A binder to this site on the YqcC-like domain-containing protein from Photobacterium has to reconcile different kinds of chemistry. The largely helical surface combines glutamates and small polar residues with aromatic and aliphatic side chains, an arginine and a histidine. Its nonpolar parts must be covered without stranding charged groups away from water or a partner.

Target sequence: MDCYEKTTHLLARLEQQLRAQGLWQHSPPSEEALASTEPFAIDTLTCAEWLQWIFLPRMYHLIEERLMLPTQFNIYPYVEESARLEPELAAVLPLIAELDDWLGGANQ

Starting antibody Fv: VH: QVQLVQSGAEVKKPGASVKVSCKASGYSFTNILINWMRQAPGQGLEWMGWIDAHNGKTTYADKFQGRVTFTLDTSISTAYMELSRLRSDDTAVYYCARLYWLYRALAYWGQGTLVTVSS VL: DVVMTQSPLSLPVTLGQPASISCRSSQSLLDIFNLNWLHWYLQKPGQSPQLLIYLASNRASGVPDRFSGSGSGTDFTLKISRVEAEDVGVYYCMQSIQIPYTFGQGTKLEIK

Here is the predicted structure of the unmutated complex.
Amino acid sequence: MDCYEKTTHLLARLEQQLRAQGLWQHSPPSEEALASTEPFAIDTLTCAEWLQWIFLPRMYHLIEERLMLPTQFNIYPYVEESARLEPELAAVLPLIAELDDWLGGANQ
Amino acid sequence: QVQLVQSGAEVKKPGASVKVSCKASGYSFTNILINWMRQAPGQGLEWMGWIDAHNGKTTYADKFQGRVTFTLDTSISTAYMELSRLRSDDTAVYYCARLYWLYRALAYWGQGTLVTVSS
Amino acid sequence: DVVMTQSPLSLPVTLGQPASISCRSSQSLLDIFNLNWLHWYLQKPGQSPQLLIYLASNRASGVPDRFSGSGSGTDFTLKISRVEAEDVGVYYCMQSIQIPYTFGQGTKLEIK
């Protein structure tokens, strides 16, 4: 199984879950907010916004360009903590765990 | 195709102010993060800060805080940089450039505006 | 502030020969996505800078494949496999891991 194909599948499921939970926005944040240099853009974006507008586009770029996917990647703790303030995020936690396990533990 | 066209060269005396314009064309102005850089003669590049053309929010490098102001006129797709209390060491070519947020890279640069500060 | 240090500052090269420019940062430019927030620009004589390489190794649109970027973390290299007359100018690295964005001092490439 191509690692890019499996990763794409997991990202598509993440997008589906964000939409199903009413967390998917149709208008982007400002470019200033998107250019944040803070971890997870914590100063300018919510966790759901970071997933939609930063995480997904960067992962798709890596896949499209056949670049190395992250291997020391663990976002579950951030999403779990964020779900205490955005309860709708709880629905994506199993999928985030699957992404973290795949990227951090599984090859390729 | 994005183009950034800057105003012409300026000669100023110490203590004066200068206002450089940067007009964007080719794409929507409201989705542009306009950065300002300068380059003293024979020297390297220095980032001064940015303005978000969508919401007018500014960020200034600490070195220029209090002397530089970025503004917009969205009706003519133009950003402005005003530098006050000019000194001779402010003599430089000033550039505007669009930052592409996904890569945080300066992909499109204006042609530059020479500002000369001399008595 | 992140300090960017280029070497050499002056690079005379014979036409058709390779060239290599080093850029070192005072802190890691690597993020959690394994992306390096390091870019290369070329400023040809009398022109504004133009983007050459973004994210350490990706050529910008229209850049010939004789240009390549490599490196990670704090040490980066721009290579030109076969220098042409049009490659003359000053090369800058720039980091965008954090504001203020900072540039290296520049490397002036000349044909000898």

Residues were numbered sequentially along each chain, not by an antibody convention. All structures and binding outcomes were computed predictions rather than experimental measurements. Each step was compared with the parent, the best design up to that point.

The first step made the heavy-chain change Arg104Tyr in CDR-H3. The arginine had hydrogen-bonded to the backbone of target Ser36 while lying near the like charge of target Arg58. The variant ranked worse and was set aside. It could not be placed reliably on the target, so its contacts were unknown. Losing the hydrogen bond may have cost more than easing the repulsion returned.

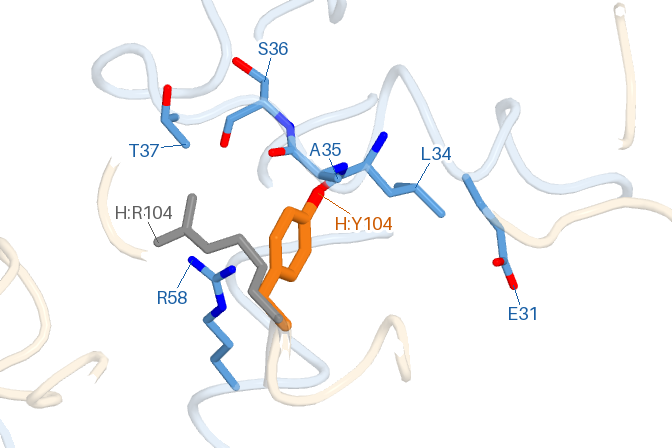
Heavy-chain Arg104Tyr is overlaid on the parent's pose near target Ser36, Thr37 and Arg58, with the old side chain gray, the new one orange and target residues blue. These views use one predicted model apiece and draw its polar contacts as dashes; the discussion ignores those that don't recur across predictions.

Light-chain Trp37Phe altered a framework residue that rested against target Arg58. This variant ranked far better and became the parent. Phenylalanine kept the contact, and light-chain Asp31 gained a salt bridge to the same arginine. The smaller ring probably left room for the charged pair to meet.

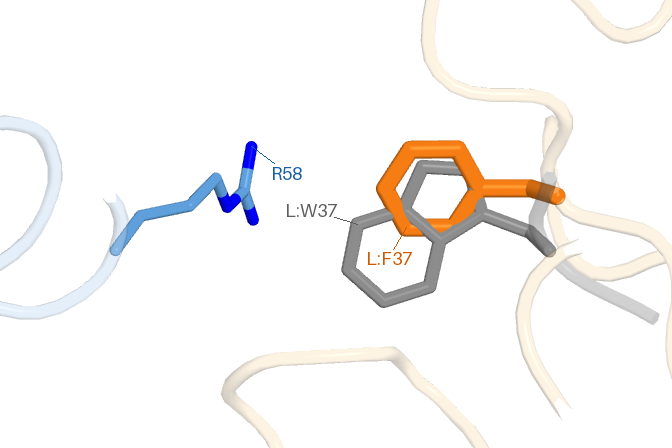
Light-chain Trp37Phe is shown beside target Arg58.

Heavy-chain Asp52Tyr replaced a CDR-H2 aspartate that hydrogen-bonded to the backbone of target Glu31 and Glu32, lying against the latter despite their shared charge. The change was predicted to be very harmful and was dropped. No dependable binding arrangement emerged. A short polar side chain apparently suited this close approach to the backbone better than a bulky ring did.

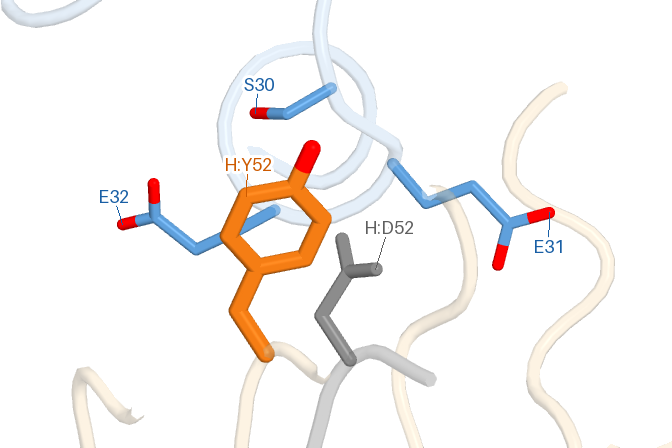
Heavy-chain Asp52Tyr is shown with target Ser30, Glu31 and Glu32.

In CDR-H1, heavy-chain Ile32Tyr changed a residue that only grazed target Glu31. The variant ranked far worse, and the parent stood. Its placement was uncertain, but a rigid aromatic ring may have been hard to accommodate beside the glutamate.

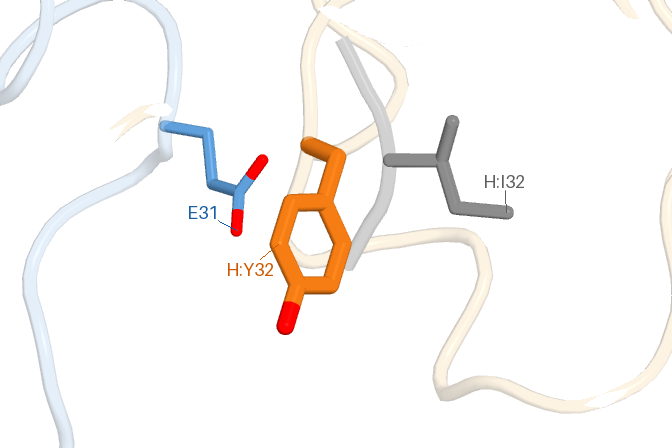
Heavy-chain Ile32Tyr is overlaid on the parent's pose beside target Glu31.

The next step combined heavy-chain Arg98Gln with light-chain Phe33Asn and Tyr54Phe. The arginine had formed a salt bridge with target Glu31, and the tyrosine had brushed target His61. The phenylalanine, in CDR-L1, had nestled among target Trp50, Phe55, Arg58, Met59, Pro70 and Phe73. Together the changes were predicted to be very harmful, and none was kept. The complex could not be modelled with confidence. Loss of the aromatic packing or the salt bridge was a plausible cause, but the effects could not be separated.

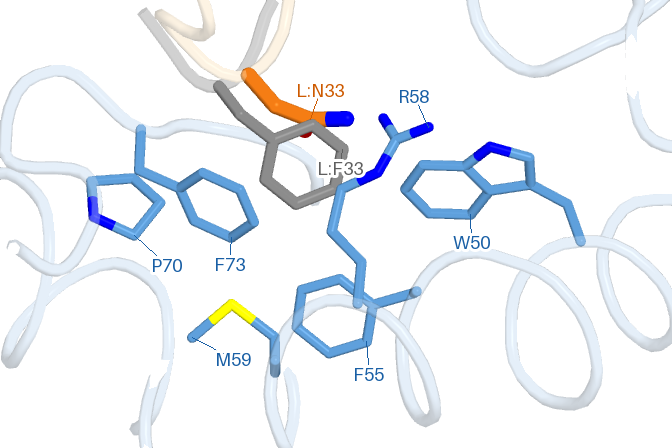
Light-chain Phe33Asn is overlaid on the parent's pose among target Trp50, Phe55, Arg58, Met59, Pro70 and Phe73.

Heavy-chain Ala105Met lengthened a CDR-H3 residue that had no persistent contact with the target. The variant ranked better and was carried forward. Methionine made no lasting contact either, so the interface did not explain the gain. Better packing within the antibody was one possibility.

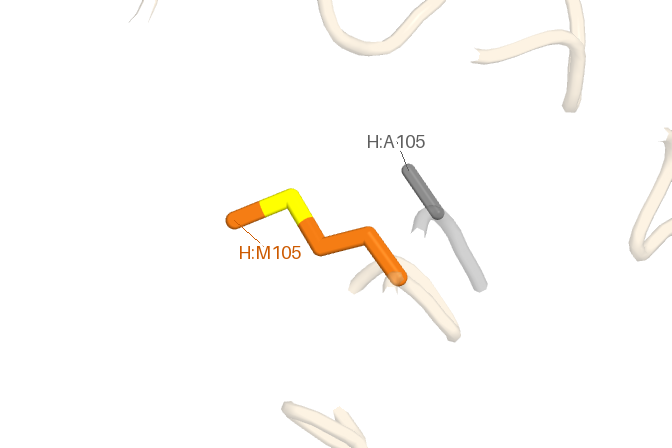
Heavy-chain Ala105Met is shown with no target residue near enough to draw.

Heavy-chain Ile32Lys and His54Ser were then made together with light-chain Ile99Leu. The old residues had lightly touched target Glu31, Ser30 and Thr37, respectively. The combination was predicted to be helpful, and all three changes entered the parent. The new lysine formed a salt bridge with target Glu31, while the serine and leucine remained marginal. Heavy-chain Arg98 lost its own bridge to that glutamate, and heavy-chain Asn55 lost a hydrogen bond to target Ser30. A flexible cation plausibly fitted where tyrosine had not, although no variant isolated its contribution.

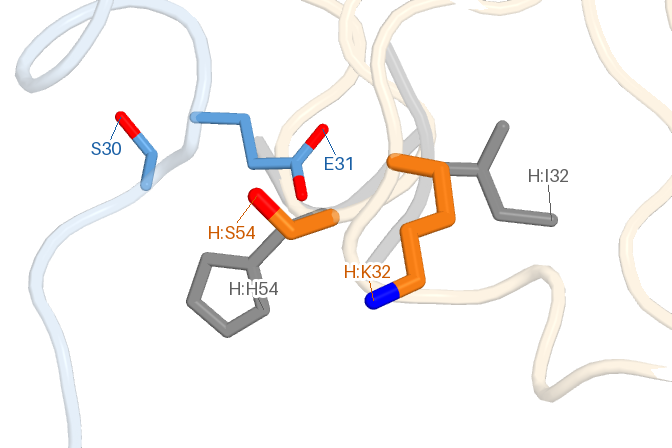
Heavy-chain Ile32Lys and His54Ser are shown with target Ser30 and Glu31.

Heavy-chain Asn31Gln extended a CDR-H1 amide at the fringe of target Glu31. It was predicted to be harmless but brought no advantage and was not retained. Glutamine made the same glancing contact, suggesting that side-chain length mattered little here.

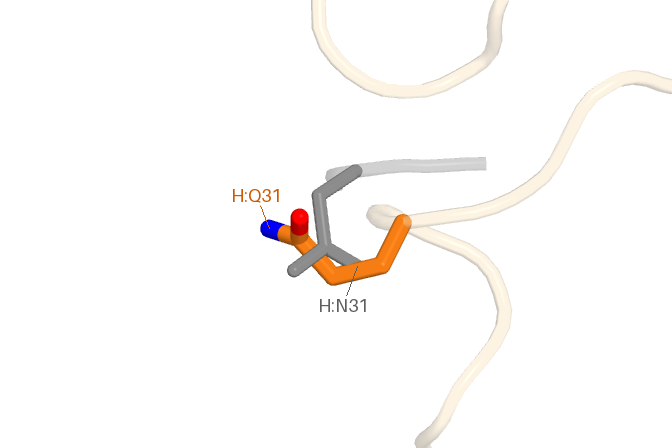
Heavy-chain Asn31Gln is shown with no target residue within drawing range.

Heavy-chain Arg104Lys exchanged one cation for another. In this parent the arginine lay against target Ala35 and Thr37 and hydrogen-bonded to the Ser36 backbone, still near Arg58. The variant ranked worse and was discarded. Lysine preserved these relationships except for the packing against Thr37, and heavy-chain Asp52 gained a hydrogen bond to target Ser30. Arginine's longer reach and broad, flat end therefore seemed to offer something beyond charge.

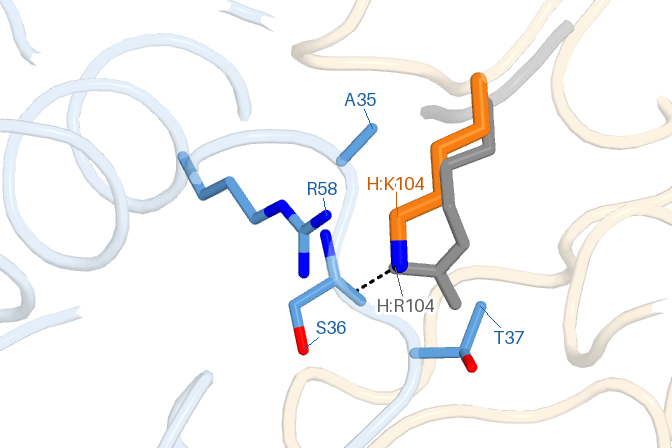
Heavy-chain Arg104Lys is shown with target Ala35, Ser36, Thr37 and Arg58.

Heavy-chain Trp101Glu replaced a CDR-H3 ring that lay across target Glu31, Leu34, Trp53 and Ile54. The variant ranked far worse, leaving the parent in place. No trustworthy pose was obtained. Glutamate probably left the nonpolar residues poorly covered while bringing negative charge close to target Glu31.

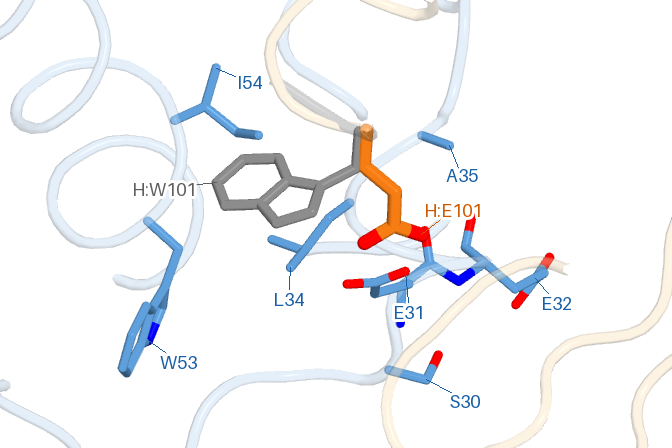
Heavy-chain Trp101Glu is overlaid on the parent's pose near target Glu31, Leu34, Trp53 and Ile54.

The same tryptophan, with the same neighbours, was next altered by heavy-chain Trp101Tyr. This change was predicted to be harmless, ranking about level with the parent, which kept tryptophan. Tyrosine still covered target Glu31, Leu34 and Ile54, and it hydrogen-bonded to the Trp53 backbone. Light-chain Phe33 traded target Met59 for Ile75, and light-chain Ile32 lost contact with target Trp50. Either aromatic ring appeared able to serve this patch.

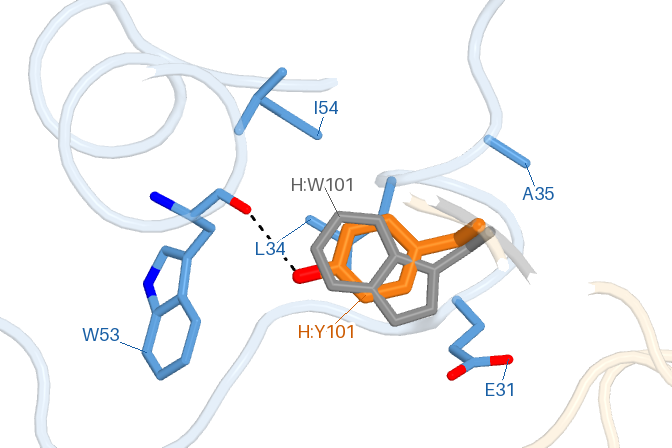
Heavy-chain Trp101Tyr is shown with target Glu31, Leu34, Trp53 and Ile54.

Heavy-chain Tyr100Asp changed an adjacent CDR-H3 residue that did not consistently reach the target. The variant ranked better and became the parent. Aspartate also stayed out of steady contact. Heavy-chain Leu102 gained packing against target His61, while light-chain Ile32 and Phe33 lost their contacts with target Trp50 and Met59, respectively. An indirect effect on loop shape was possible, but these mixed shifts gave no clear explanation.

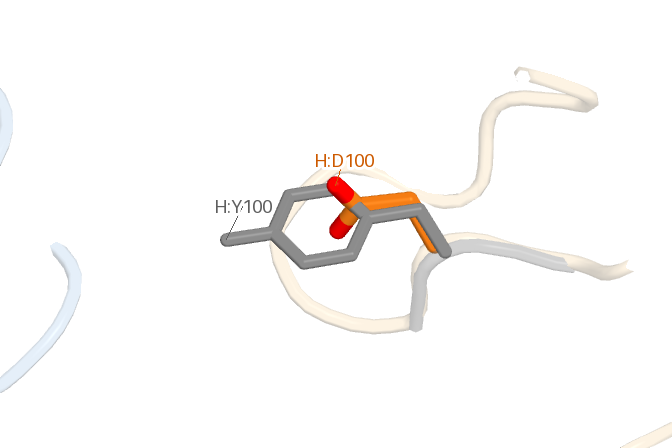
Heavy-chain Tyr100Asp is shown without target residues, none being close enough.

Another step joined heavy-chain Tyr103Ser and Arg104Gln with light-chain Phe37Tyr. The heavy-chain tyrosine had leaned on target Arg58 and His61 and hydrogen-bonded to the histidine. The arginine had engaged target Ala35, Ser36 and Thr37, and the phenylalanine had skimmed Arg58. The set was predicted to be very harmful and was not adopted. Serine made no stable contact and glutamine only faint ones, while light-chain Tyr54 came away from target His61. The new light-chain tyrosine hydrogen-bonded to target Arg58, and light-chain Ile32 and Phe33 gained packing against target Trp50 and Arg58, respectively. The CDR-H3 losses probably outweighed these gains, though no single change could be blamed.

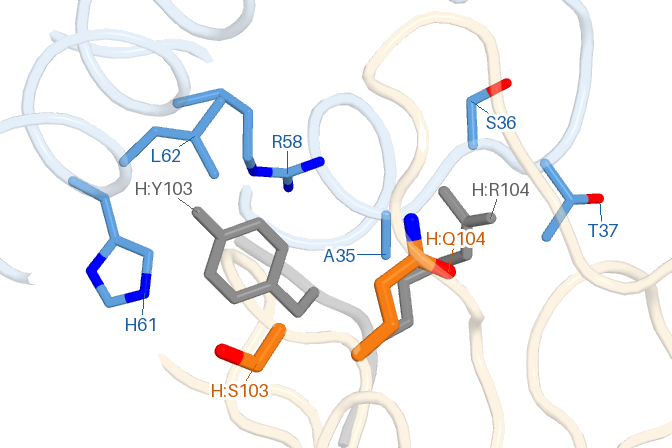
Heavy-chain Arg104Gln and Tyr103Ser are shown with target Ala35, Ser36, Thr37, Arg58 and His61.

In CDR-L3, light-chain Ser96Arg replaced a residue that just reached target Thr37. The variant ranked far worse and was dropped. Arginine touched the threonine no more firmly. Heavy-chain Lys32 lost its salt bridge to target Glu31, heavy-chain Leu33 lost a backbone hydrogen bond to that glutamate, and heavy-chain Arg104 came away from target Ala35. New packing appeared between heavy-chain Asp52 and target Glu31, and between light-chain Ile32 and target Trp50. The large cation may have disturbed how the heavy chain sat on the target.

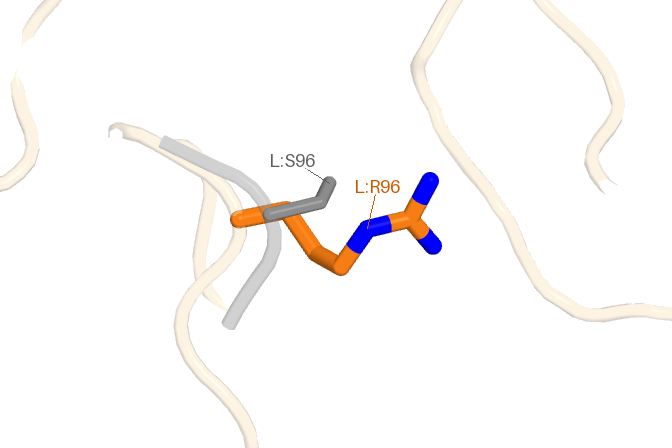
Light-chain Ser96Arg is shown with no target residue close enough to include.

Heavy-chain Leu102Trp enlarged a CDR-H3 residue that contacted target Pro57, Arg58 and His61 and hydrogen-bonded to Arg58 through its own backbone. The change was predicted to be helpful and was kept. Tryptophan preserved all of these interactions. Light-chain Ile32 regained target Trp50, and light-chain Phe33 regained target Arg58 and Met59. Meanwhile, target Glu31 lost packing from heavy-chain Lys32 and hydrogen bonds with heavy-chain Leu33 and Asp52. The broad indole probably covered this helical face more fully and may have favored closer light-chain packing.

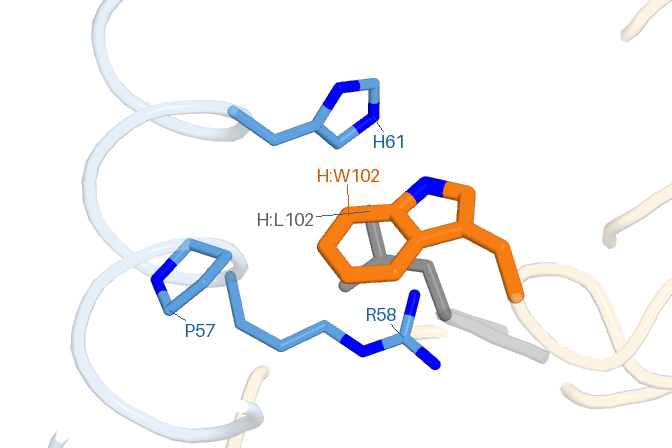
Heavy-chain Leu102Trp is shown with target Pro57, Arg58 and His61.

Heavy-chain Trp101Glu was then made in this newer parent, where the tryptophan rested on target Glu31, Leu34 and Ile54. It was again predicted to be very harmful and was rejected. The binding geometry remained unresolved. The neighbouring tryptophan apparently could not compensate for an acid facing this patch.

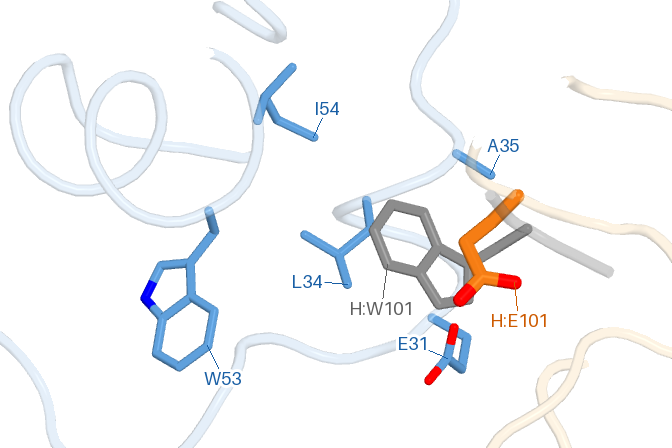
Heavy-chain Trp101Glu is shown with target Glu31, Leu34, Ala35, Trp53 and Ile54.

Heavy-chain Leu33Met and Trp102Asn were combined with light-chain Phe33Lys. The leucine had lain against target Glu31 and Glu32, and the tryptophan against target Pro57, Arg58 and His61. The phenylalanine had sat among target Trp50, Ile54, Phe55, Arg58, Met59 and Leu62. The variant ranked far worse and was set aside. It had no reliable placement. Removing both rings and putting a cation near target Arg58 were likely liabilities, although their shares were unknown.

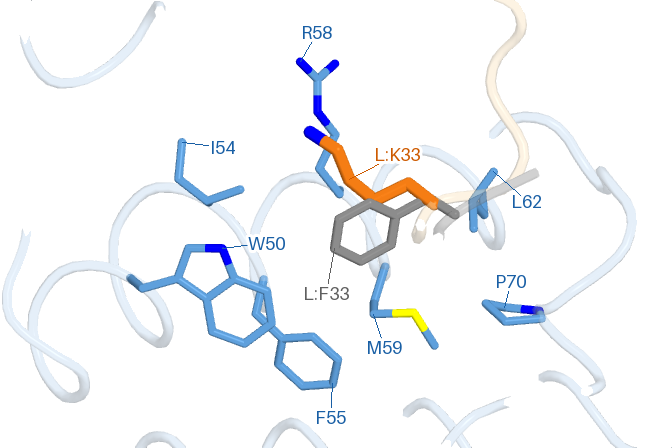
Light-chain Phe33Lys is overlaid on the parent's pose among target Trp50, Ile54, Phe55, Arg58, Met59 and Leu62.

The best design in the series was the one produced by heavy-chain Leu102Trp. It also carried heavy-chain Ile32Lys, His54Ser, Tyr100Asp and Ala105Met, and light-chain Trp37Phe and Ile99Leu. It ranked far better than the start, and its interface was predicted with confidence.

Final sequence: VH: QVQLVQSGAEVKKPGASVKVSCKASGYSFTNKLINWMRQAPGQGLEWMGWIDASNGKTTYADKFQGRVTFTLDTSISTAYMELSRLRSDDTAVYYCARLDWWYRMLAYWGQGTLVTVSS VL: DVVMTQSPLSLPVTLGQPASISCRSSQSLLDIFNLNFLHWYLQKPGQSPQLLIYLASNRASGVPDRFSGSGSGTDFTLKISRVEAEDVGVYYCMQSIQLPYTFGQGTKLEIK

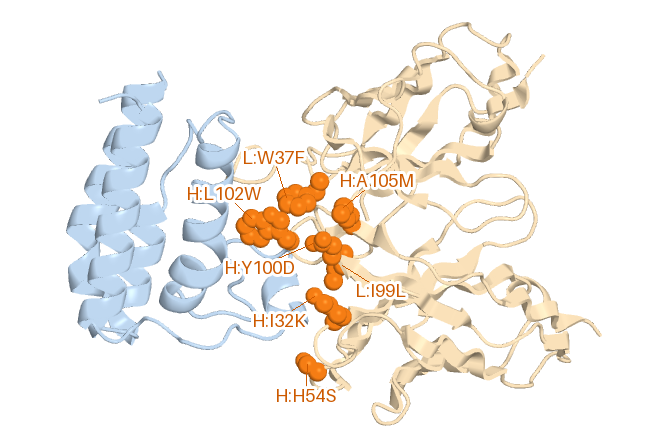
The whole final complex is shown with the target pale blue, the binder pale orange and side chains that differ from the start as orange spheres.

Overall, the predictions favored aromatic cover over the target's helices. This meant tryptophan or tyrosine at heavy-chain 101 against target Leu34 and Ile54, and tryptophan at heavy-chain 102 against target Pro57, Arg58 and His61. Light-chain Phe33 occupied the nonpolar patch around target Trp50, Phe55 and Met59, although it was varied only alongside other changes. Beside target Arg58, phenylalanine was preferred to tryptophan at light-chain 37.

Along the polar stretch, the favored designs had aspartate at heavy-chain 52 to meet the backbone of target Glu32, arginine at heavy-chain 104 beside target Thr37, and a cation, ultimately heavy-chain Lys32, paired with target Glu31. Heavy-chain Asp100 and Met105 were favored without steady target contact. The predictions argued against an acid at heavy-chain 101, tyrosine at heavy-chain 32, 52 or 104, lysine at heavy-chain 104, and arginine in place of the small serine at light-chain 96.